# Shaping a minibinder against the G domain of IF-2

The target is the tr-type G domain of the probable translation initiation factor IF-2 from Pyrobaculum calidifontis, and the starting design is a three-helix minibinder of 64 residues. All structures and binding effects here come from computation, and none is measured in a laboratory.

Target sequence: IRSPFVVVMGHVDVGKTLLLDKIRGTSVAYREPGMITQHIGMSLVPWPAVEKFAGPLVDRLKLRGRIWIPGFLFIDTPGHAAFSNLRKRGGSVADLAILVVDITSGLEDQGVESLKLIQSRGVPFVIAANKLDRIYGWKSVENRPFLFAVEEQEWHAVATLEEQIGKLITQLANLGIDADRYDRVRDFSKQVPIVPTSAVTGEGVADLLLVLAGVSQRFIPR

Starting design: RKELDYDAFYRELQRLKRRYKRRFGSTDSPEAVFIFSLLRLQYLFDEDGDFDQEKEFEEFLKEL

Folding the sequences together gives this model.
Amino acid sequence: IRSPFVVVMGHVDVGKTLLLDKIRGTSVAYREPGMITQHIGMSLVPWPAVEKFAGPLVDRLKLRGRIWIPGFLFIDTPGHAAFSNLRKRGGSVADLAILVVDITSGLEDQGVESLKLIQSRGVPFVIAANKLDRIYGWKSVENRPFLFAVEEQEWHAVATLEEQIGKLITQLANLGIDADRYDRVRDFSKQVPIVPTSAVTGEGVADLLLVLAGVSQRFIPR
Amino acid sequence: RKELDYDAFYRELQRLKRRYKRRFGSTDSPEAVFIFSLLRLQYLFDEDGDFDQEKEFEEFLKEL
């Protein structure tokens, strides 16, 4: 059993690099301070580090002991170049993708190109609806799981979030993609989960990694 | 590795939601949203198809 290879894709300025940096930061507890990702071309994010970071969410959802992947291998270079780097290492395709979308802007041209590339390669993926902290009225708490954070917001902030998620769902539907917020997905074999995130505050990162683990375990052959 | 029959999984989930709605009036409360999110997410992680949705639902109700 090996760690899946993960690529991060999306339009310019959606926060791909910052989100990847935030995800890699979860590994600090495994004595990775000063790890120089440019020397190896990939970053290992071990599941025990994710589990520690996401512990309250894992416990709340009764998922402790149900994750068997060793971790994630993130390609250090986000975007289309990530597929080239995988080929150089003897791999032909990423195992998983994160399509990052700016929640306030929705899906844009390079995001659509990224989506088409992911689909053409048959890569399972999740959508990170990033920049959650930019939702008007949203009250951020550092690293708060989205599922907890959303319950703590005033109704107006939740309504604005739902408006933006609804627009994204419609854009995806126009491209033939059935998607919903991950906590409302009815059939993971048919629908793509959307995880609201903020790379700036770390909100939703725990949720993103947990959903990524679930998709990996269900849809990637051992 | 067993392939989980999501249609059966989904039908059981909907049955539990209807039971909840009959007992509590809606499934829109934070407690309801949480339990049904928990049950729904198990589809991704239930390797052998032996997760008991009804047992978890009943245990959750005892904690209310």

The binder's second helix supplies the middle of the interface. Its Leu41, Leu44 and Phe45 lie against a largely nonpolar surface that includes target Leu61, Leu63, Tyr182, Phe188 and Gly214, while its Ser37, Arg40 and Gln42 hydrogen-bond to the target's backbone. From the first helix, Tyr6 and Tyr10 reach the target loop around Arg186. Binder Glu47 and Glu56 form salt bridges with target Arg222 and Lys62, respectively.

Each mutant is built on the running best and compared with it, beginning with this design.

## The second and third helices

Problem: Binder Val33, in the second helix, has no steady contact with the target. Does Val33Asn make any difference?

Solution: Val33Asn is predicted to boost binding, and it becomes the running best. The asparagine finds no lasting partner either, and binder Tyr6 and Tyr43 each lose a hydrogen bond to the target, so the contacts do not explain the gain.

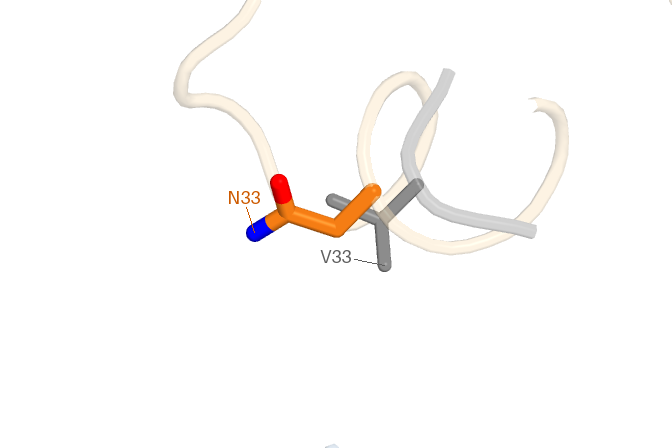
Val33Asn, with the old side chain in gray and the new in orange; target residues, blue in close-ups, are too distant to be drawn here. Each close-up shows one of several predicted models, with close polar atoms joined by dashes; the text follows the consensus of the predictions, so the two can differ.

Problem: Glu56, in the binder's third helix, pairs with target Lys62. What does Glu56Trp do?

Solution: It is predicted to diminish binding, so Glu56 stays. The tryptophan and binder Phe60 both rest against Lys62, but the salt bridge goes, as does a hydrogen bond from the backbone of binder Lys2 to target Arg218. The new packing apparently does not repay these losses.

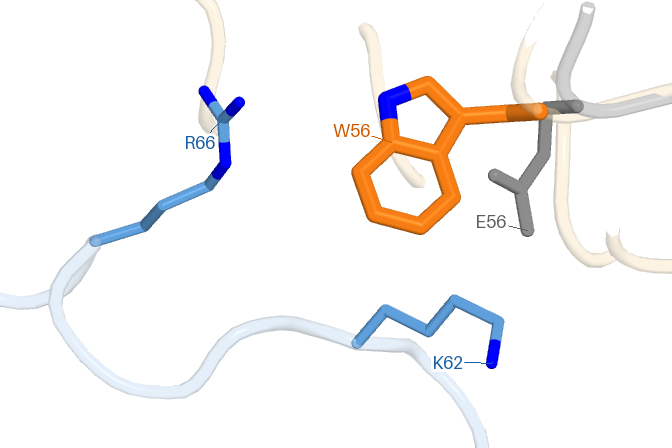
Glu56Trp beside target Lys62 and Arg66.

Problem: Leu41 sits in the binder's second helix. How does Leu41Lys fare?

Solution: Predicted binding is greatly diminished, and the leucine is kept. It lies against target Leu61 and Tyr182, whereas the mutant cannot be placed reliably on the target. A likely reason is the cost of taking a charged amine out of water and into nonpolar surroundings.

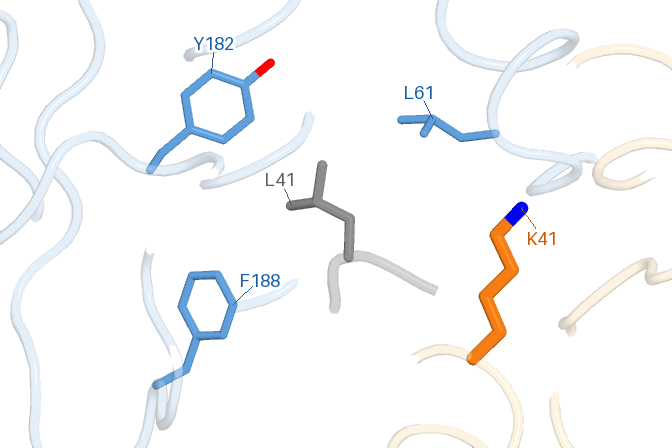
Leu41Lys laid onto the earlier design's pose, with target Leu61, Tyr182 and Phe188.

Problem: What follows when Tyr6Glu + Phe45Tyr + Glu56Tyr + Phe60Gln alters all three binder helices?

Solution: The set is predicted to diminish binding sharply and is dropped. Beforehand, Tyr6 touches target Arg186 and Asp187, Glu56 pairs with target Lys62, Phe60 meets target Arg60, and Phe45 nestles among target Leu63, Ile67, Leu210, Ala213 and Gly214. Afterward, no dependable bound arrangement emerges. A hydroxyl may suit that greasy pocket poorly, but no single mutation can be blamed.

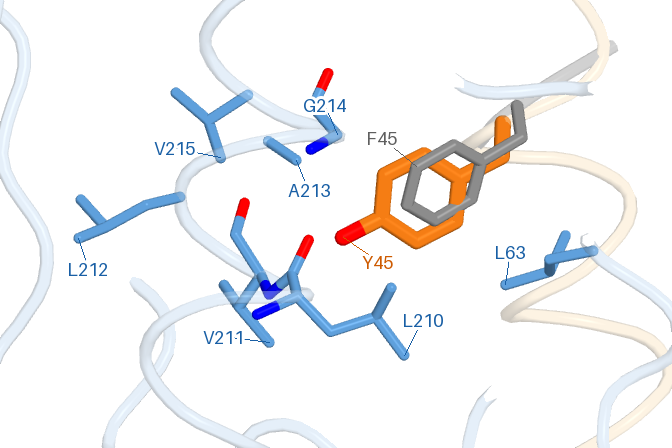
Phe45Tyr laid onto the earlier design's pose, near target Leu63, Leu210, Ala213 and Gly214.

## Around the target's last helix and its Asp183 to Phe188 loop

Problem: Glu47 lies in the loop after the binder's second helix. What happens when Glu47Arg reverses its charge?

Solution: The reversal is predicted to diminish binding severely, and Glu47 remains. The glutamate leans on target Trp68 and forms a salt bridge with target Arg222, while the mutant's position is uncertain. Arginine would plausibly be repelled here, with target Arg66 and Arg218 also nearby.

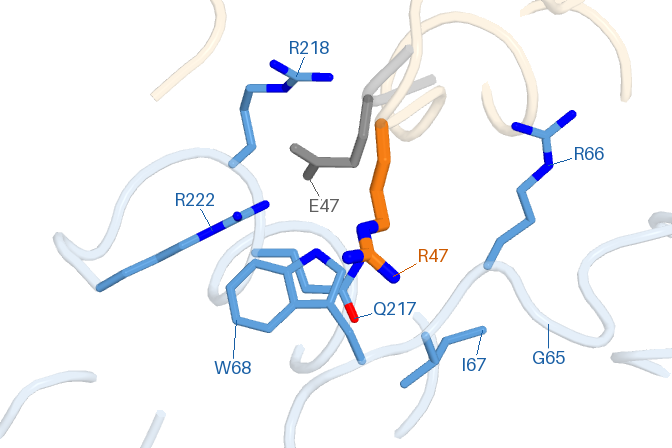
Glu47Arg laid onto the earlier design's pose, with target Arg66, Trp68, Arg218 and Arg222.

Problem: Leu44Ile only moves a branch point within a side chain of the second helix. Does the target notice?

Solution: Yes, Leu44Ile is predicted to diminish binding, so it is set aside. Both isomers touch target Phe188 and Gly214, but isoleucine trades packing against target Arg218 for a hydrogen bond from its own backbone. Binder Arg1 and Tyr6 also lose contacts. Branching next to the backbone may fit this site, and the helix, less well.

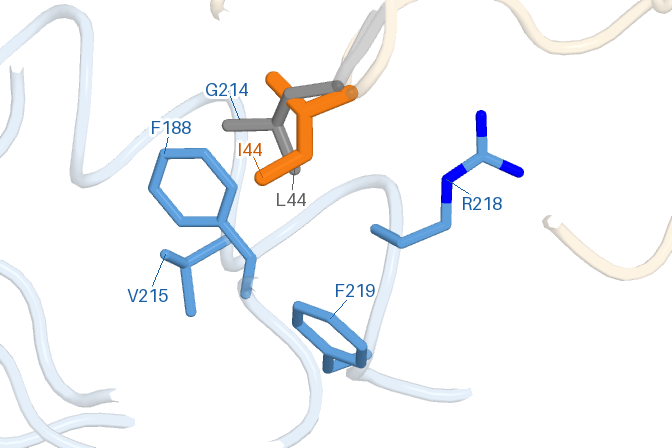
Leu44Ile among target Phe188, Gly214, Val215, Arg218 and Phe219.

Problem: Binder Tyr10, in the first helix, lies against target Arg186. What comes of placing an acid there with Tyr10Glu?

Solution: Predicted binding is about the same, and the running best keeps Tyr10. Glutamate touches Arg186 as the ring does, without forming a salt bridge. Elsewhere a little packing is gained and a hydrogen bond is lost. This contact does not seem to need an aromatic ring.

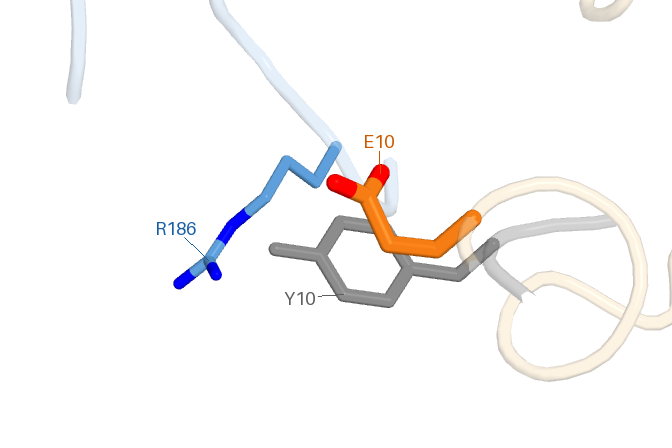
Tyr10Glu next to target Arg186.

Problem: Back in the binder's second helix, how does Leu44His compare?

Solution: Histidine is predicted to diminish binding greatly, and Leu44 stays. Leucine fits against target Phe188, Gly214 and Arg218, but the mutant yields no trustworthy complex. Taken with the isoleucine result, this suggests that the site reads both shape and nonpolar character, and a flat, polar ring matches neither.

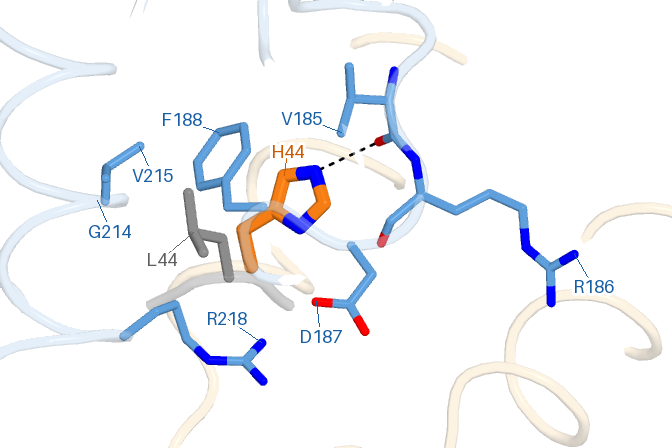
Leu44His with target Phe188, Gly214, Val215 and Arg218.

Problem: What does Ser37Val + Asp46Gln + Glu47Ile + Phe60Trp do across the second helix, the following loop and the third helix?

Solution: Together these are predicted to diminish binding steeply, and none is carried forward. In the running best, Ser37 hydrogen-bonds to target Asp183, the Asp46 backbone to target Arg218, Glu47 pairs with target Arg222, and Phe60 touches target Arg60. The mutant has no reliable placement. Removing two acids near the target's arginines could be costly, though their effect is not isolated.

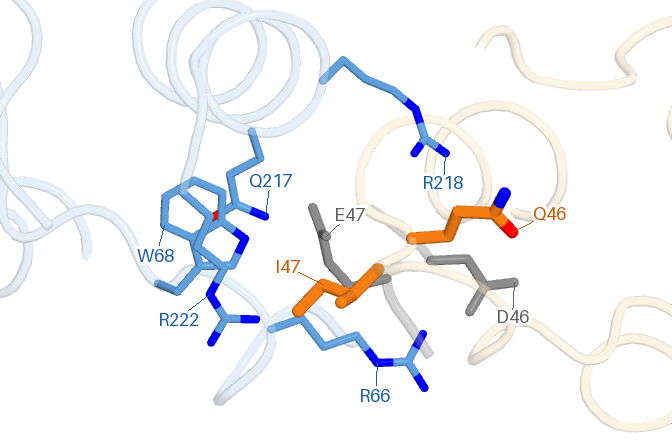
Glu47Ile + Asp46Gln near target Arg66, Trp68, Arg218 and Arg222.

Problem: Binder Ser37 hydrogen-bonds to the backbone of target Asp183. What if Ser37Ala removes its hydroxyl?

Solution: Ser37Ala is predicted to boost binding and joins Val33Asn in the running best. The hydrogen bond goes, yet alanine still sits against Asp183. Alanine favors a helix more than serine does and has no hydroxyl to strip of water, which may outweigh the lost bond.

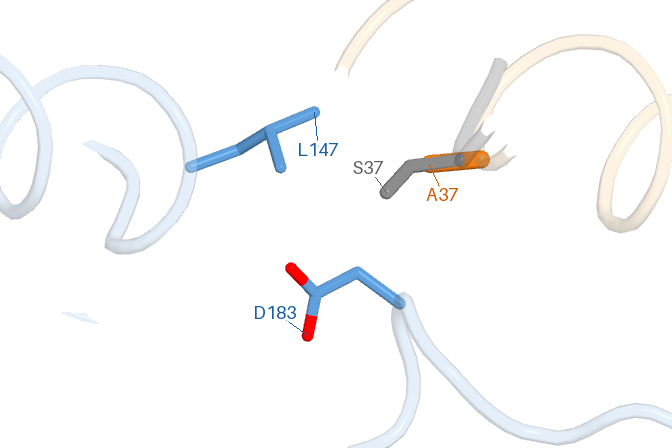
Ser37Ala beside target Leu147 and Asp183.

## The binder's amino end and the central patch

Problem: Tyr6Trp enlarges a ring in the binder's first helix. With what result?

Solution: Binding is predicted to be essentially unchanged, so the running best stands. The contact shifts from target Arg186 and Asp187 to Asp187 and Phe188. Binder Phe34 and Ala37 gain packing, but binder Asp7 approaches the like charge of Asp187, and these effects may cancel.

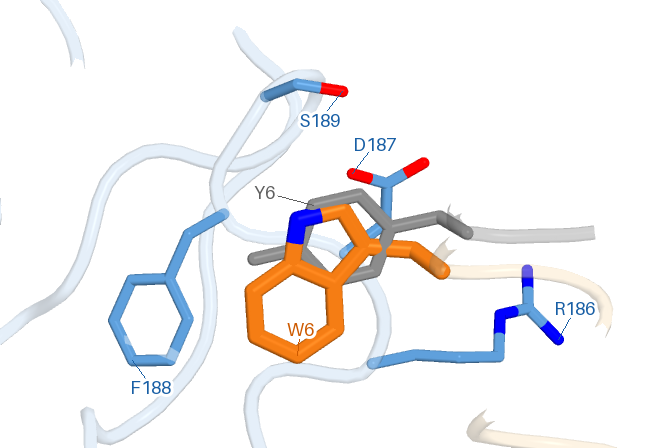
Tyr6Trp along target Arg186, Asp187, Phe188 and Ser189.

Problem: How does the binder respond to Arg1Met + Leu4Val + Leu44Glu + Glu47Val, which changes its opening loop, second helix and following loop?

Solution: Predicted binding is heavily diminished, and the mutant is discarded. Originally Arg1 hydrogen-bonds to the backbone of target Ile220, Leu4 touches target Arg218, Leu44 fills the site by target Phe188, and Glu47 engages target Trp68 and Arg222. No convincing complex remains. The result agrees with the single mutants at positions 44 and 47, although the blame cannot be divided.

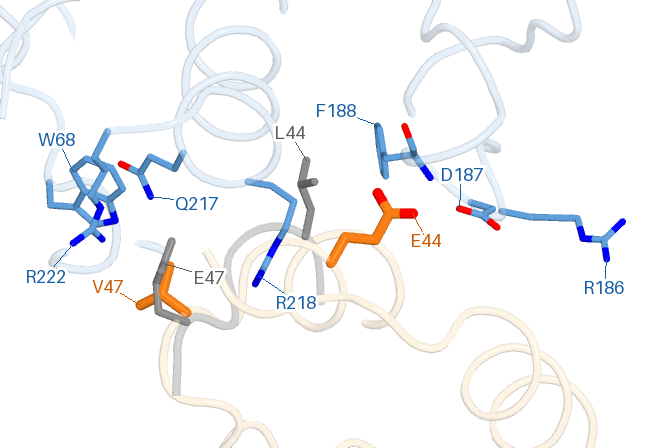
Leu44Glu + Glu47Val laid onto the earlier design's pose, with target Trp68, Phe188, Arg218 and Arg222.

Problem: In the binder's opening loop, what does Leu4Tyr do?

Solution: It leaves predicted binding roughly level and is not adopted. Tyrosine keeps leucine's contact with target Arg218 and adds a hydrogen bond to it, but the backbones of binder Lys2 and Asp46 lose theirs to the same arginine. This looks like an exchange of partners with little net benefit.

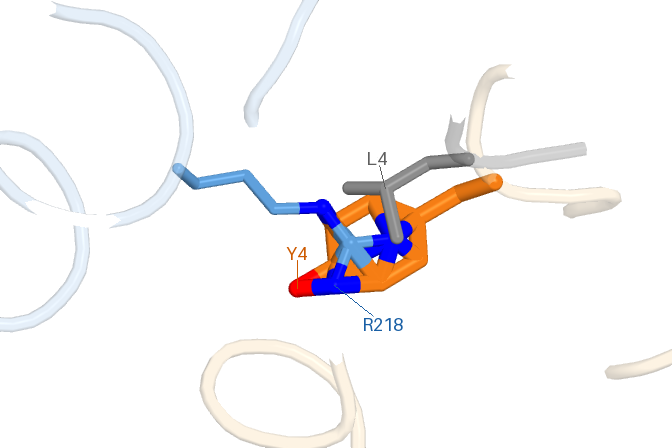
Leu4Tyr against target Arg218.

Problem: Binder Leu38, in the second helix, rests on target Leu61. What happens when Leu38Ala shortens it?

Solution: Leu38Ala is predicted to boost binding greatly, giving a new running best. Alanine only grazes Leu61, but binder Asn33 now hydrogen-bonds to target Glu151, Ala37 meets target Leu147, and Tyr6 reaches target Phe188. Removing bulk may let the helix settle more favorably. Binder Glu56 and Glu59 lose their salt bridges to target Lys62, so those pairs appear dispensable in this arrangement.

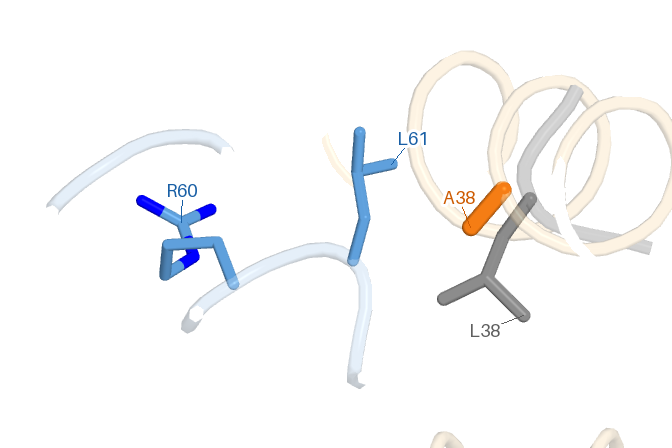
Leu38Ala beside target Arg60 and Leu61.

Problem: Tyr6Ile replaces a ring in the first helix with a branched aliphatic side chain. How does it fare?

Solution: It is predicted to diminish binding and is left behind. Tyrosine spans target Arg186, Asp187 and Phe188, whereas isoleucine hardly reaches Asp187. Despite some new contacts elsewhere, binder Pro30 and Asn33 let go of target Glu151. Since tryptophan is tolerated, the reach of a large ring probably matters.

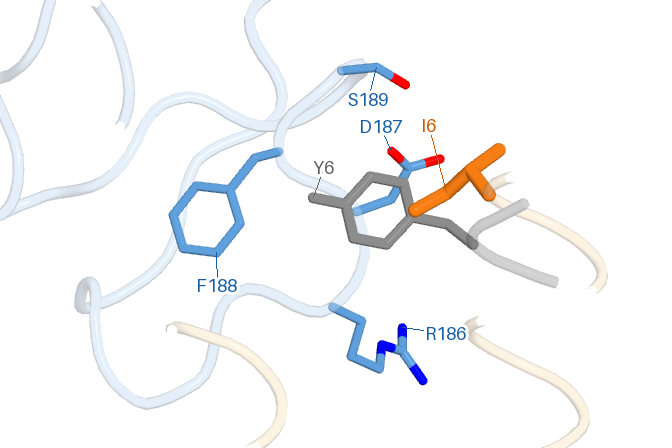
Tyr6Ile with target Arg186, Asp187, Phe188 and Ser189.

Problem: What about Leu4Phe, which gives the opening loop a ring with no hydroxyl?

Solution: Predicted binding is diminished, and the running best is unchanged. Phenylalanine touches target Arg218 as leucine does. Binder Arg40 and Tyr43 gain contacts, but Lys2 loses its backbone hydrogen bond to Arg218, and Tyr6 parts from target Arg186 and Phe188. A ring here may displace the loop, a cost that tyrosine could offset with its hydrogen bond, though the two mutants have different backgrounds.

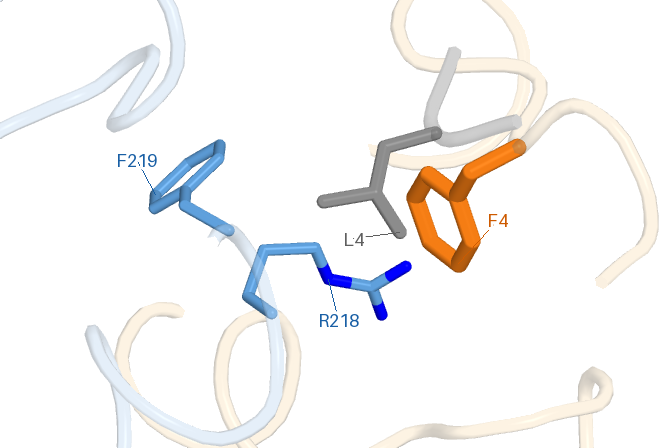
Leu4Phe near target Arg218 and Phe219.

Problem: What results from Leu4Met + Tyr6Trp + Phe34Gln + Phe60Tyr, spread over the opening loop and all three helices?

Solution: The combination is predicted to boost binding and is carried forward. Met4 keeps the contact with target Arg218, and Trp6 covers target Asp187 and Phe188 while leaving Arg186. Where Phe34 lies against target Arg60, Leu61 and Leu147, Gln34 hydrogen-bonds to Arg60 and the Leu147 backbone and touches target Phe148. Tyr60 retains phenylalanine's contact with target Lys62 and adds a hydrogen bond to the Arg60 backbone. The new polar contacts may help, but no mutation can take the credit alone.

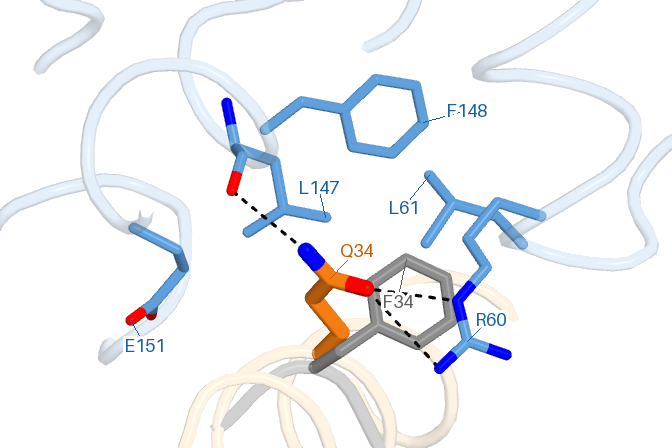
Phe34Gln among target Arg60, Leu61, Leu147, Phe148 and Glu151.

## The whole interface

The best design overall carries Leu4Met + Tyr6Trp + Val33Asn + Phe34Gln + Ser37Ala + Leu38Ala + Phe60Tyr, which together are predicted to boost binding far above that of the start.

Final design: RKEMDWDAFYRELQRLKRRYKRRFGSTDSPEANQIFAALRLQYLFDEDGDFDQEKEFEEYLKEL

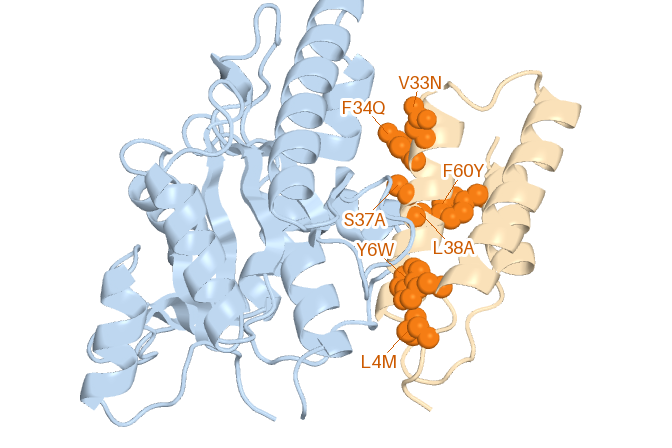
The final complex, with the target in pale blue, the binder in pale orange and the side chains that differ from the start as orange spheres.

What does this target want from a binder? The predictions favor a nonpolar core of Leu41, Leu44 and Phe45, with Arg40 and Gln42 bonding to the target's backbone and small alanines at binder positions 37 and 38. Around that core they favor Asn33 and a large aromatic at position 6. Flexible Met4 and the hydrogen-bonding Gln34 and Tyr60 have support only as part of a group, while position 10 accepts either tyrosine or glutamate.

The predictions argue against lysine at binder position 41, isoleucine or histidine at 44, isoleucine at 6, phenylalanine at 4 and tryptophan at 56. They also favor glutamate over arginine at 47, near the target's arginines, even though Glu47 makes no steady contact in the final complex.